# Changes to a minibinder against actin related protein 6

The target was actin related protein 6 from Clupeocephala.

Target sequence: MATLVLDNGAYTAKIGYNHEKVSVIPNCQFRSKTSRLKTFTANQLDEIKDPSGLFYILPFQKGYLVNWDVQRKVWDHLFGKEMFKVEFADTSIVITEPYFNFTSIQESMNEILFEEYQFQSQMCFCPSVCPCVWWF

Starting minibinder sequence: SRIERLTREAERIARRTGVDEALAREFARAGERFKRRPSRRTAYRLGRVFERIWRANRDAAFYLLMVLAHTQA

All structures and binding outcomes here were computed predictions, and none was measured in an experiment.

## p.Met66Phe

The change p.Met66Phe, in binder helix 4, was predicted to diminish binding relative to the starting design and was dropped. Met66 had nestled against target Val5, Val22 and the stretch from Gly16 to His19, whereas the mutant could not be placed reliably. A flexible methionine may follow this uneven surface more easily than a rigid ring.

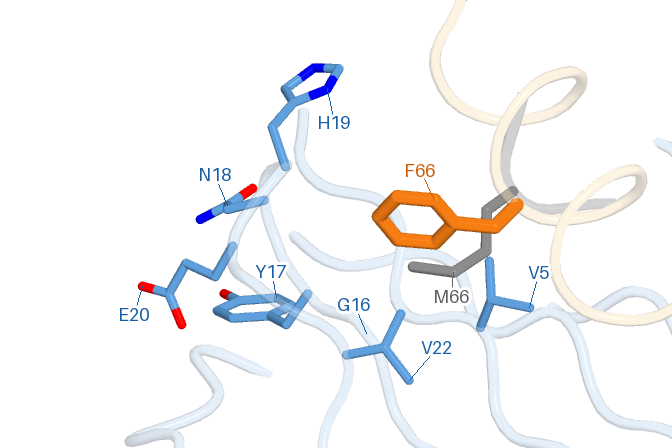
The change p.Met66Phe, with the old side chain in gray, the new one in orange and target residues, including Val5, His19 and Val22, in blue. Each close-up shows one of several predicted models, with close polar atoms joined by dashes; the text counts only contacts that most of the models share.

## p.Tyr44Arg

In helix 3, p.Tyr44Arg was predicted to be tolerated, without displacing the starting design. Tyr44 had rested against target Cys130, while arginine only grazed target Val129. The aromatic contact therefore seemed to contribute little.

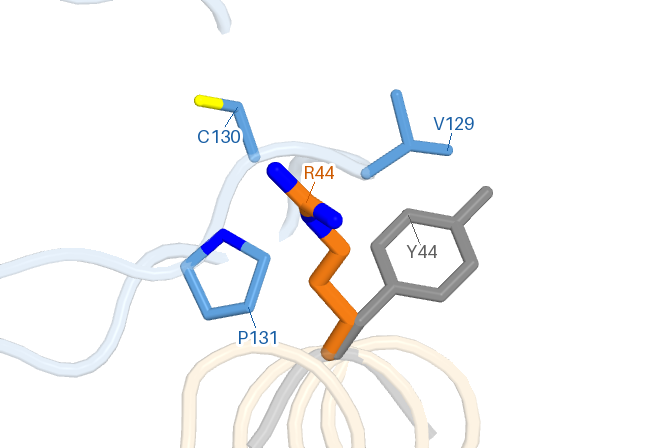
The change p.Tyr44Arg beside target Val129, Cys130 and Pro131.

## p.Tyr44Phe and p.Glu51Thr

The mutant combining p.Tyr44Phe and p.Glu51Thr in helix 3 scored below the starting design and was set aside. Tyr44 had touched target Cys130, and Glu51 target Tyr99 and Pro127, but the new contacts were uncertain. A short, branched threonine might reach that target loop poorly, although its effect was not isolated.

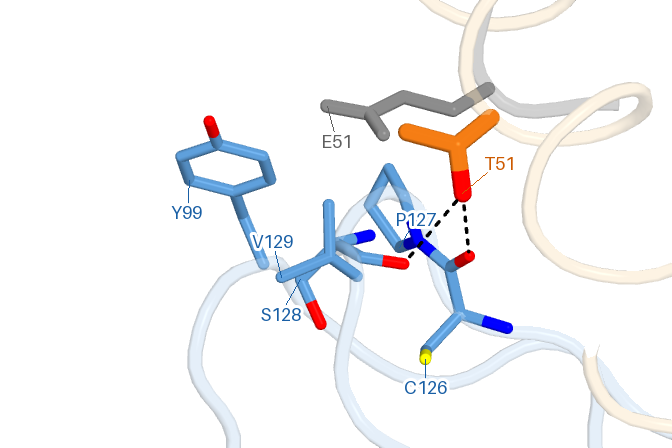
The change p.Glu51Thr near target Tyr99, Pro127 and Ser128.

## p.Phe50His and p.Arg58His

Together, p.Phe50His in helix 3 and p.Arg58His in helix 4 were predicted to be severely damaging, so the starting design stayed. Phe50 had lain against target Phe125, and Arg58 had formed a salt bridge with target Asp7. The mutant gave no dependable binding arrangement. Histidine is more polar than phenylalanine and, unlike arginine, is short and mostly uncharged, so either contact could have suffered.

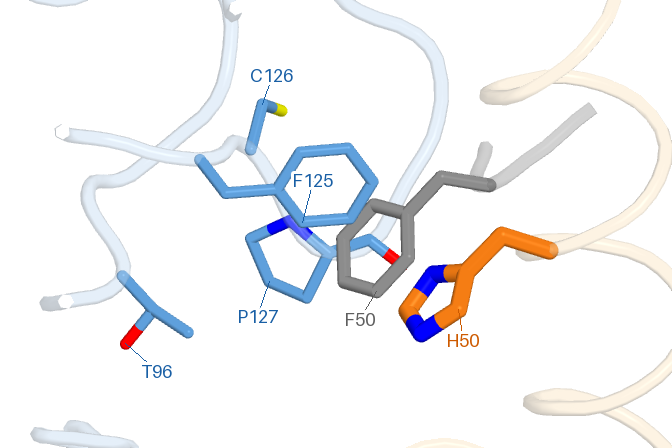
The change p.Phe50His with target Thr96, Phe125 and Pro127.

## p.Lys35Arg and p.Leu68Phe

The pairing of p.Lys35Arg in helix 2 with p.Leu68Phe in helix 4 was predicted to boost binding, and this mutant became the best design so far. Leu68 had made no lasting contact, but Phe68 reached target Met123 and Phe125. Position 35 had no steady partner before or after, and binder Met66 lost its contact with target Tyr17. Fuller coverage of the hydrophobic target strand was a plausible explanation, though the two changes were not separated.

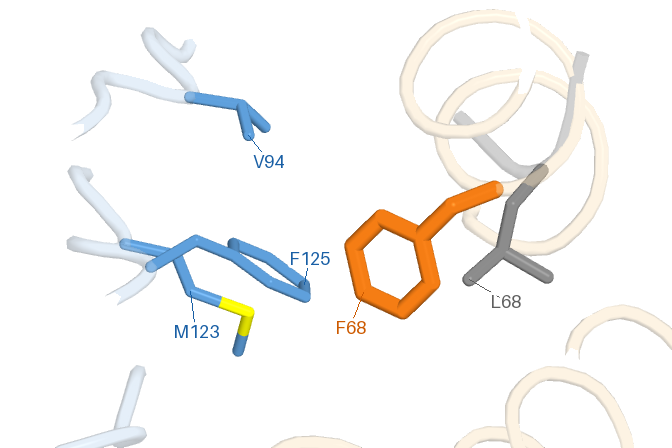
The change p.Leu68Phe beside target Val94, Met123 and Phe125.

## p.Arg58Ala and p.Leu65Lys

With p.Arg58Ala and p.Leu65Lys in helix 4, the mutant scored far below the best design so far and was discarded. Its position on the target was uncertain. Alanine could not preserve the salt bridge to target Asp7, and lysine brought a charge where leucine had met target Val5, Val94 and Phe125. Both losing an ion pair and burying an unpaired charge could have been costly.

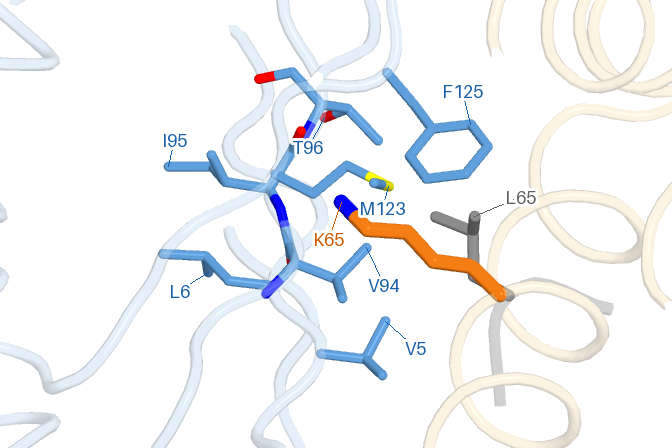
The change p.Leu65Lys, laid onto the earlier design's pose, among target Val5, Val94 and Phe125.

## p.Thr71Ile

Near the end of helix 4, p.Thr71Ile was predicted to be advantageous and was carried forward. Neither side chain engaged the target consistently. Elsewhere, binder Met66 regained target Tyr17, while binder Phe62 lost target Asp7. These shifts did not clearly explain the gain, which might instead reflect isoleucine's greater tendency to form a helix.

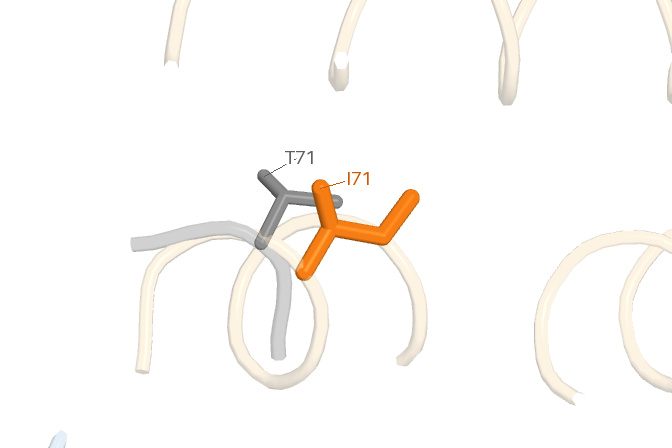
The change p.Thr71Ile, with no target residue near enough to draw.

## p.Arg35Lys and p.Phe68Leu

The reversions p.Arg35Lys and p.Phe68Leu were predicted to diminish binding sharply, so Arg35 and Phe68 stayed. Position 68 lost target Met123 and Phe125, and binder Phe27 also parted from Phe125, while position 35 still had no steady partner. A new hydrogen bond from binder Arg55 to target Tyr99 and renewed contact between binder Phe62 and target Asp7 apparently did not compensate. This supported the value of the pair without isolating either member.

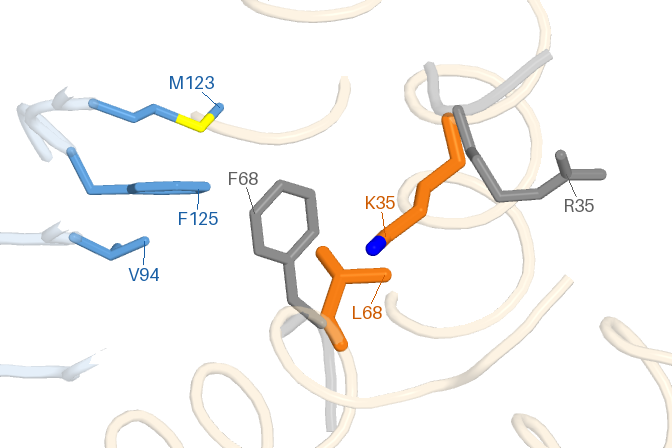
The changes p.Phe68Leu and p.Arg35Lys, shown with target Val94, Met123 and Phe125.

## p.Ala69Leu

The helix 4 mutant p.Ala69Leu scored far below the best design so far and was not kept. Ala69 had sat against target Thr3, whereas leucine met target Val94. Binder Phe62, Val67 and Phe68 gained contacts, but binder Phe27 and Leu46 lost target Phe125, and binder Phe34 lost target Met123. The larger side chain may have tilted helices 2 and 3 away from this hydrophobic patch.

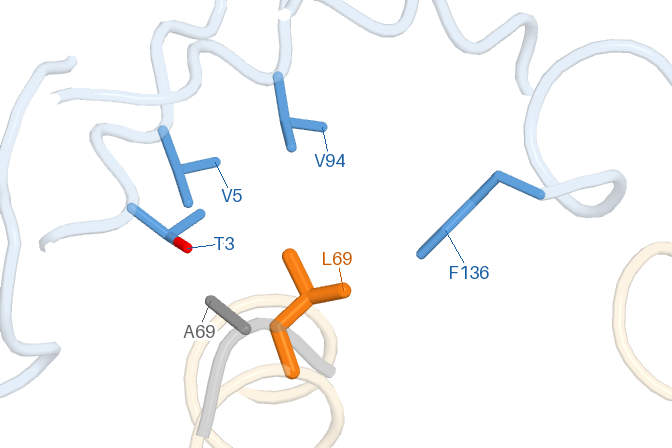
The change p.Ala69Leu near target Thr3, Val5 and Val94.

## p.Asp59Arg

The charge reversal p.Asp59Arg in helix 4 was predicted to be highly damaging and was rejected. Asp59 had formed a salt bridge with target Lys14, and no reliable complex emerged for the mutant. Arginine probably replaced that attraction with repulsion between positive charges.

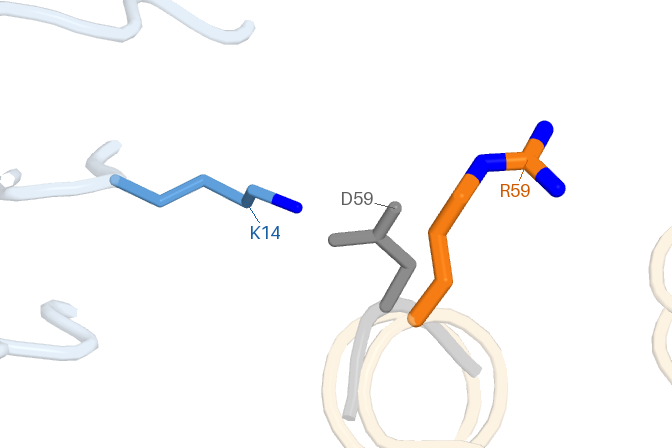
The change p.Asp59Arg beside target Lys14.

## p.Ala28Val

In helix 2, p.Ala28Val was predicted to boost binding and joined the design. Neither alanine nor valine held a steady target contact, although binder Phe62 recovered target Asp7 and binder Met66 lost target Tyr17. Valine might have adjusted the binder's internal packing, but the contacts did not establish a cause.

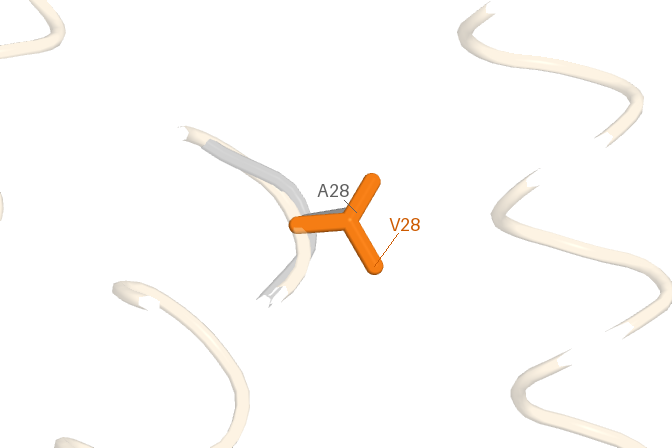
The change p.Ala28Val, with no target residue within drawing range.

## p.Ala43Thr and p.Arg58Leu

Combining p.Ala43Thr in helix 3 with p.Arg58Leu in helix 4 was predicted to diminish binding greatly, and neither was retained. Threonine kept alanine's contact with target Pro131, but leucine lost the salt bridge to target Asp7 and found no other partner. The missing ion pair was the likelier cause, although added bulk at position 43 could also have mattered.

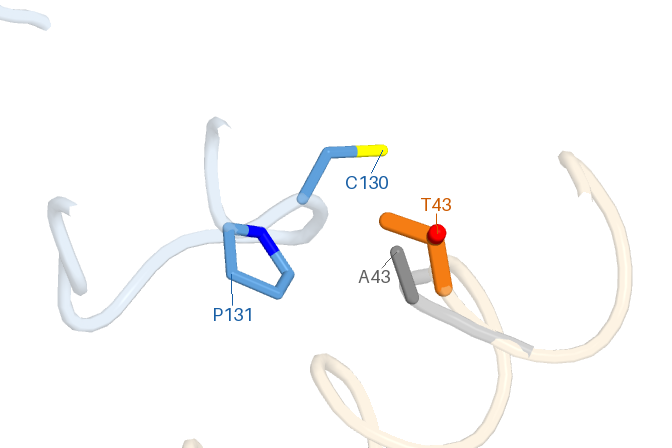
The change p.Ala43Thr next to target Cys130 and Pro131.

## p.Glu51Gln

The helix 3 mutant p.Glu51Gln scored about level with the best design so far and was not adopted. Glu51 had touched target Tyr99, Pro127 and Ser128. Glutamine kept the latter two and formed a hydrogen bond to the Pro127 backbone, while binder Tyr44 picked up target Cys130. A negative charge thus appeared unnecessary beside this loop.

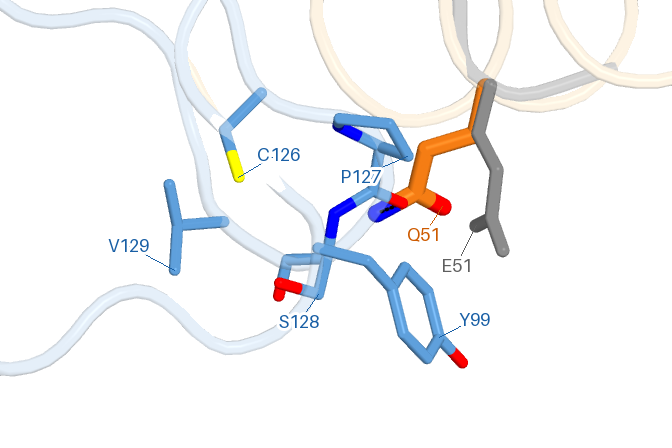
The change p.Glu51Gln with target Tyr99, Pro127 and Ser128.

## p.Glu51Gln and p.His70Glu

When p.Glu51Gln was combined with p.His70Glu in helix 4, the mutant scored above the best design so far, and both changes were kept. Gln51 lay against target Pro127 and Pro131, no longer touched Tyr99, and hydrogen bonded to the Ser128 backbone. His70 had brushed target Tyr17 and Asn18, whereas Glu70 had no persistent partner. Since p.Glu51Gln alone had been neutral, the gain presumably depended on Glu70, alone or with Gln51, for reasons the contacts left unclear.

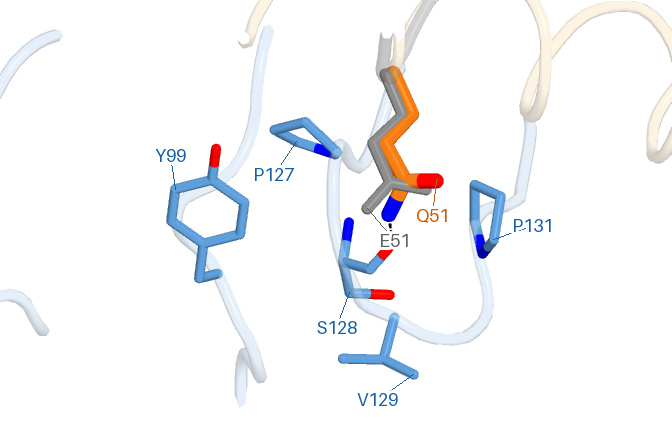
The change p.Glu51Gln near target Pro127, Ser128 and Pro131.

## p.Ile3Leu and p.Val28Ala

The changes p.Ile3Leu in helix 1 and p.Val28Ala in helix 2 were predicted to be tolerated, and the design kept Ile3 and Val28. Neither position engaged the target steadily before or after. The earlier benefit of Val28 may have depended on the surrounding sequence, or Leu3 may have offset its removal.

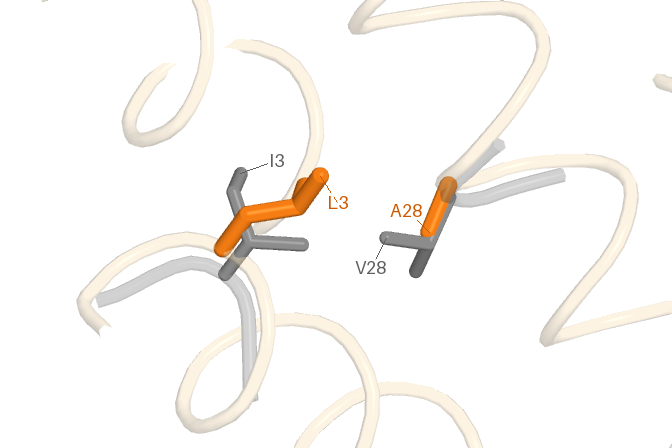
The changes p.Ile3Leu and p.Val28Ala, with no target residue close enough to show.

## p.Leu65Ile and p.Phe68Tyr

The helix 4 pair p.Leu65Ile and p.Phe68Tyr was predicted to be strongly damaging and was dropped. Position 65 still met target Val5, Val94 and Phe125, position 68 still met target Met123 and Phe125, and binder Arg55 gained a hydrogen bond to target Tyr99. The contacts therefore did not explain the loss. Isoleucine's different branching or tyrosine's polar hydroxyl might have fitted the hydrophobic surface less well.

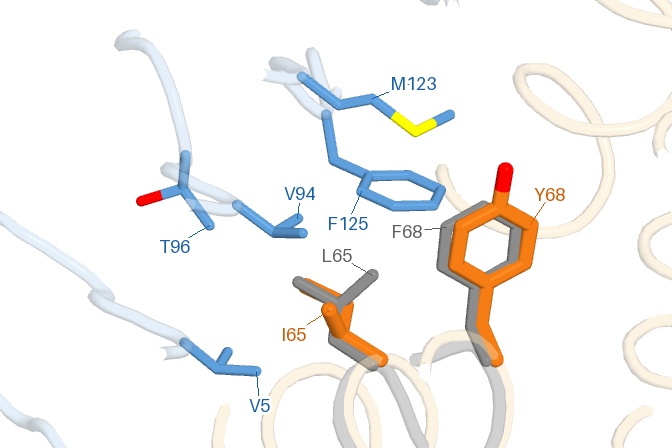
The changes p.Leu65Ile and p.Phe68Tyr with target Val5, Val94, Met123 and Phe125.

## p.Ser39Asn and p.Phe68Val

The mutant carrying p.Ser39Asn in a loop and p.Phe68Val in helix 4 scored on a par with the best design so far, which remained in place. Either residue at position 39 only skimmed target Trp135. Val68 gave up target Met123 and Phe125, but binder Gln72 reached Met123 and binder Ala69 gained target Val94. Those contacts may have compensated, suggesting that a ring at position 68 was not indispensable.

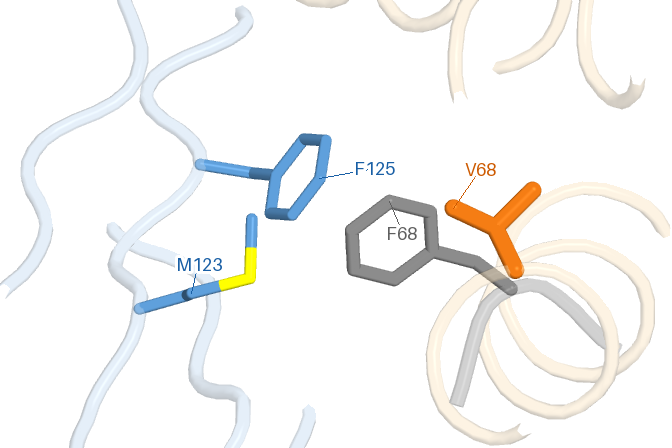
The change p.Phe68Val beside target Met123 and Phe125.

## p.Ala43Thr and p.Phe68Arg

With p.Ala43Thr in helix 3 and p.Phe68Arg in helix 4, the mutant scored far below the best design so far and was discarded. Position 43 moved from target Trp135 to Cys130 and Pro131. Arg68 kept target Phe125, but both it and binder Phe34 lost target Met123. A charge on the hydrophobic patch, crowding by threonine, or both could have been responsible.

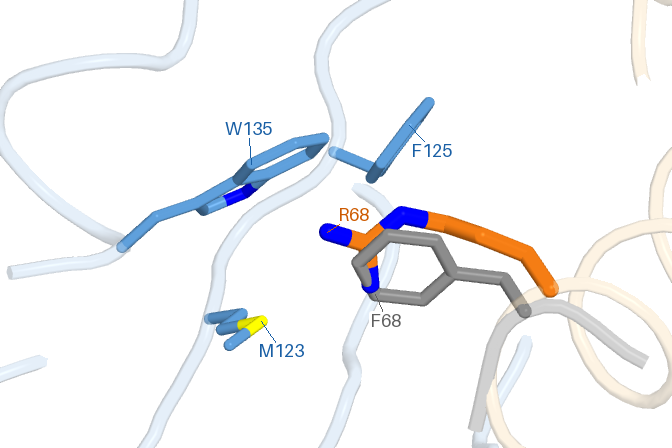
The change p.Phe68Arg near target Met123, Phe125 and Trp135.

## The final design

The best design overall carried p.Ala28Val, p.Lys35Arg, p.Glu51Gln, p.Leu68Phe, p.His70Glu and p.Thr71Ile. It scored far above the starting design, and its interface was predicted with confidence.

Final minibinder sequence: SRIERLTREAERIARRTGVDEALAREFVRAGERFRRRPSRRTAYRLGRVFQRIWRANRDAAFYLLMVFAEIQA

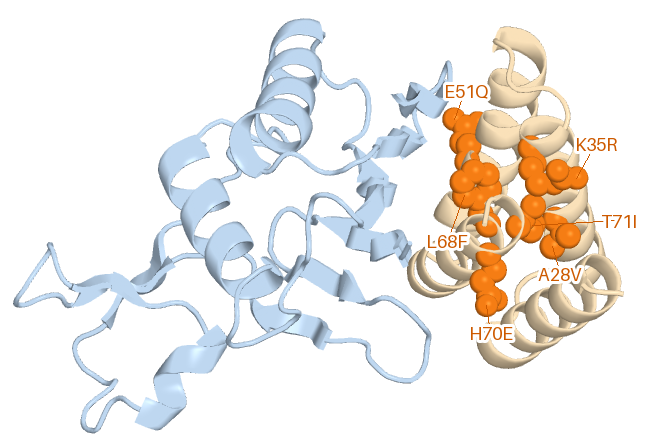
The whole final complex, with the target in pale blue, the binder in pale orange and side chains that differ from the start as orange spheres.

## What the predictions favored

The predictions favored hydrophobic side chains over the target's strands. Binder Phe34, Leu46, Phe50 and Phe68 covered the patch around target Met123 and Phe125, while binder Phe62, Leu65 and Met66 gathered around target Val5. Binder Trp54 and Tyr63 added aromatic contacts, although neither was varied.

Beside this core, the favored charges were complementary: binder Asp59 opposite target Lys14, and binder Arg58 opposite target Asp7, though Arg58 was only ever replaced alongside another change. Glutamate or glutamine suited binder position 51, next to target Pro127. Changes without steady target contacts, such as p.Thr71Ile, could also improve predicted binding.

The clearest things to avoid in the binder were a positive charge at position 59, a bulky residue such as leucine at 69, and phenylalanine in place of the flexible Met66. Paired changes argued less directly for keeping Ala43, Phe50 and Leu65, and for keeping charged or polar groups away from positions 65 and 68.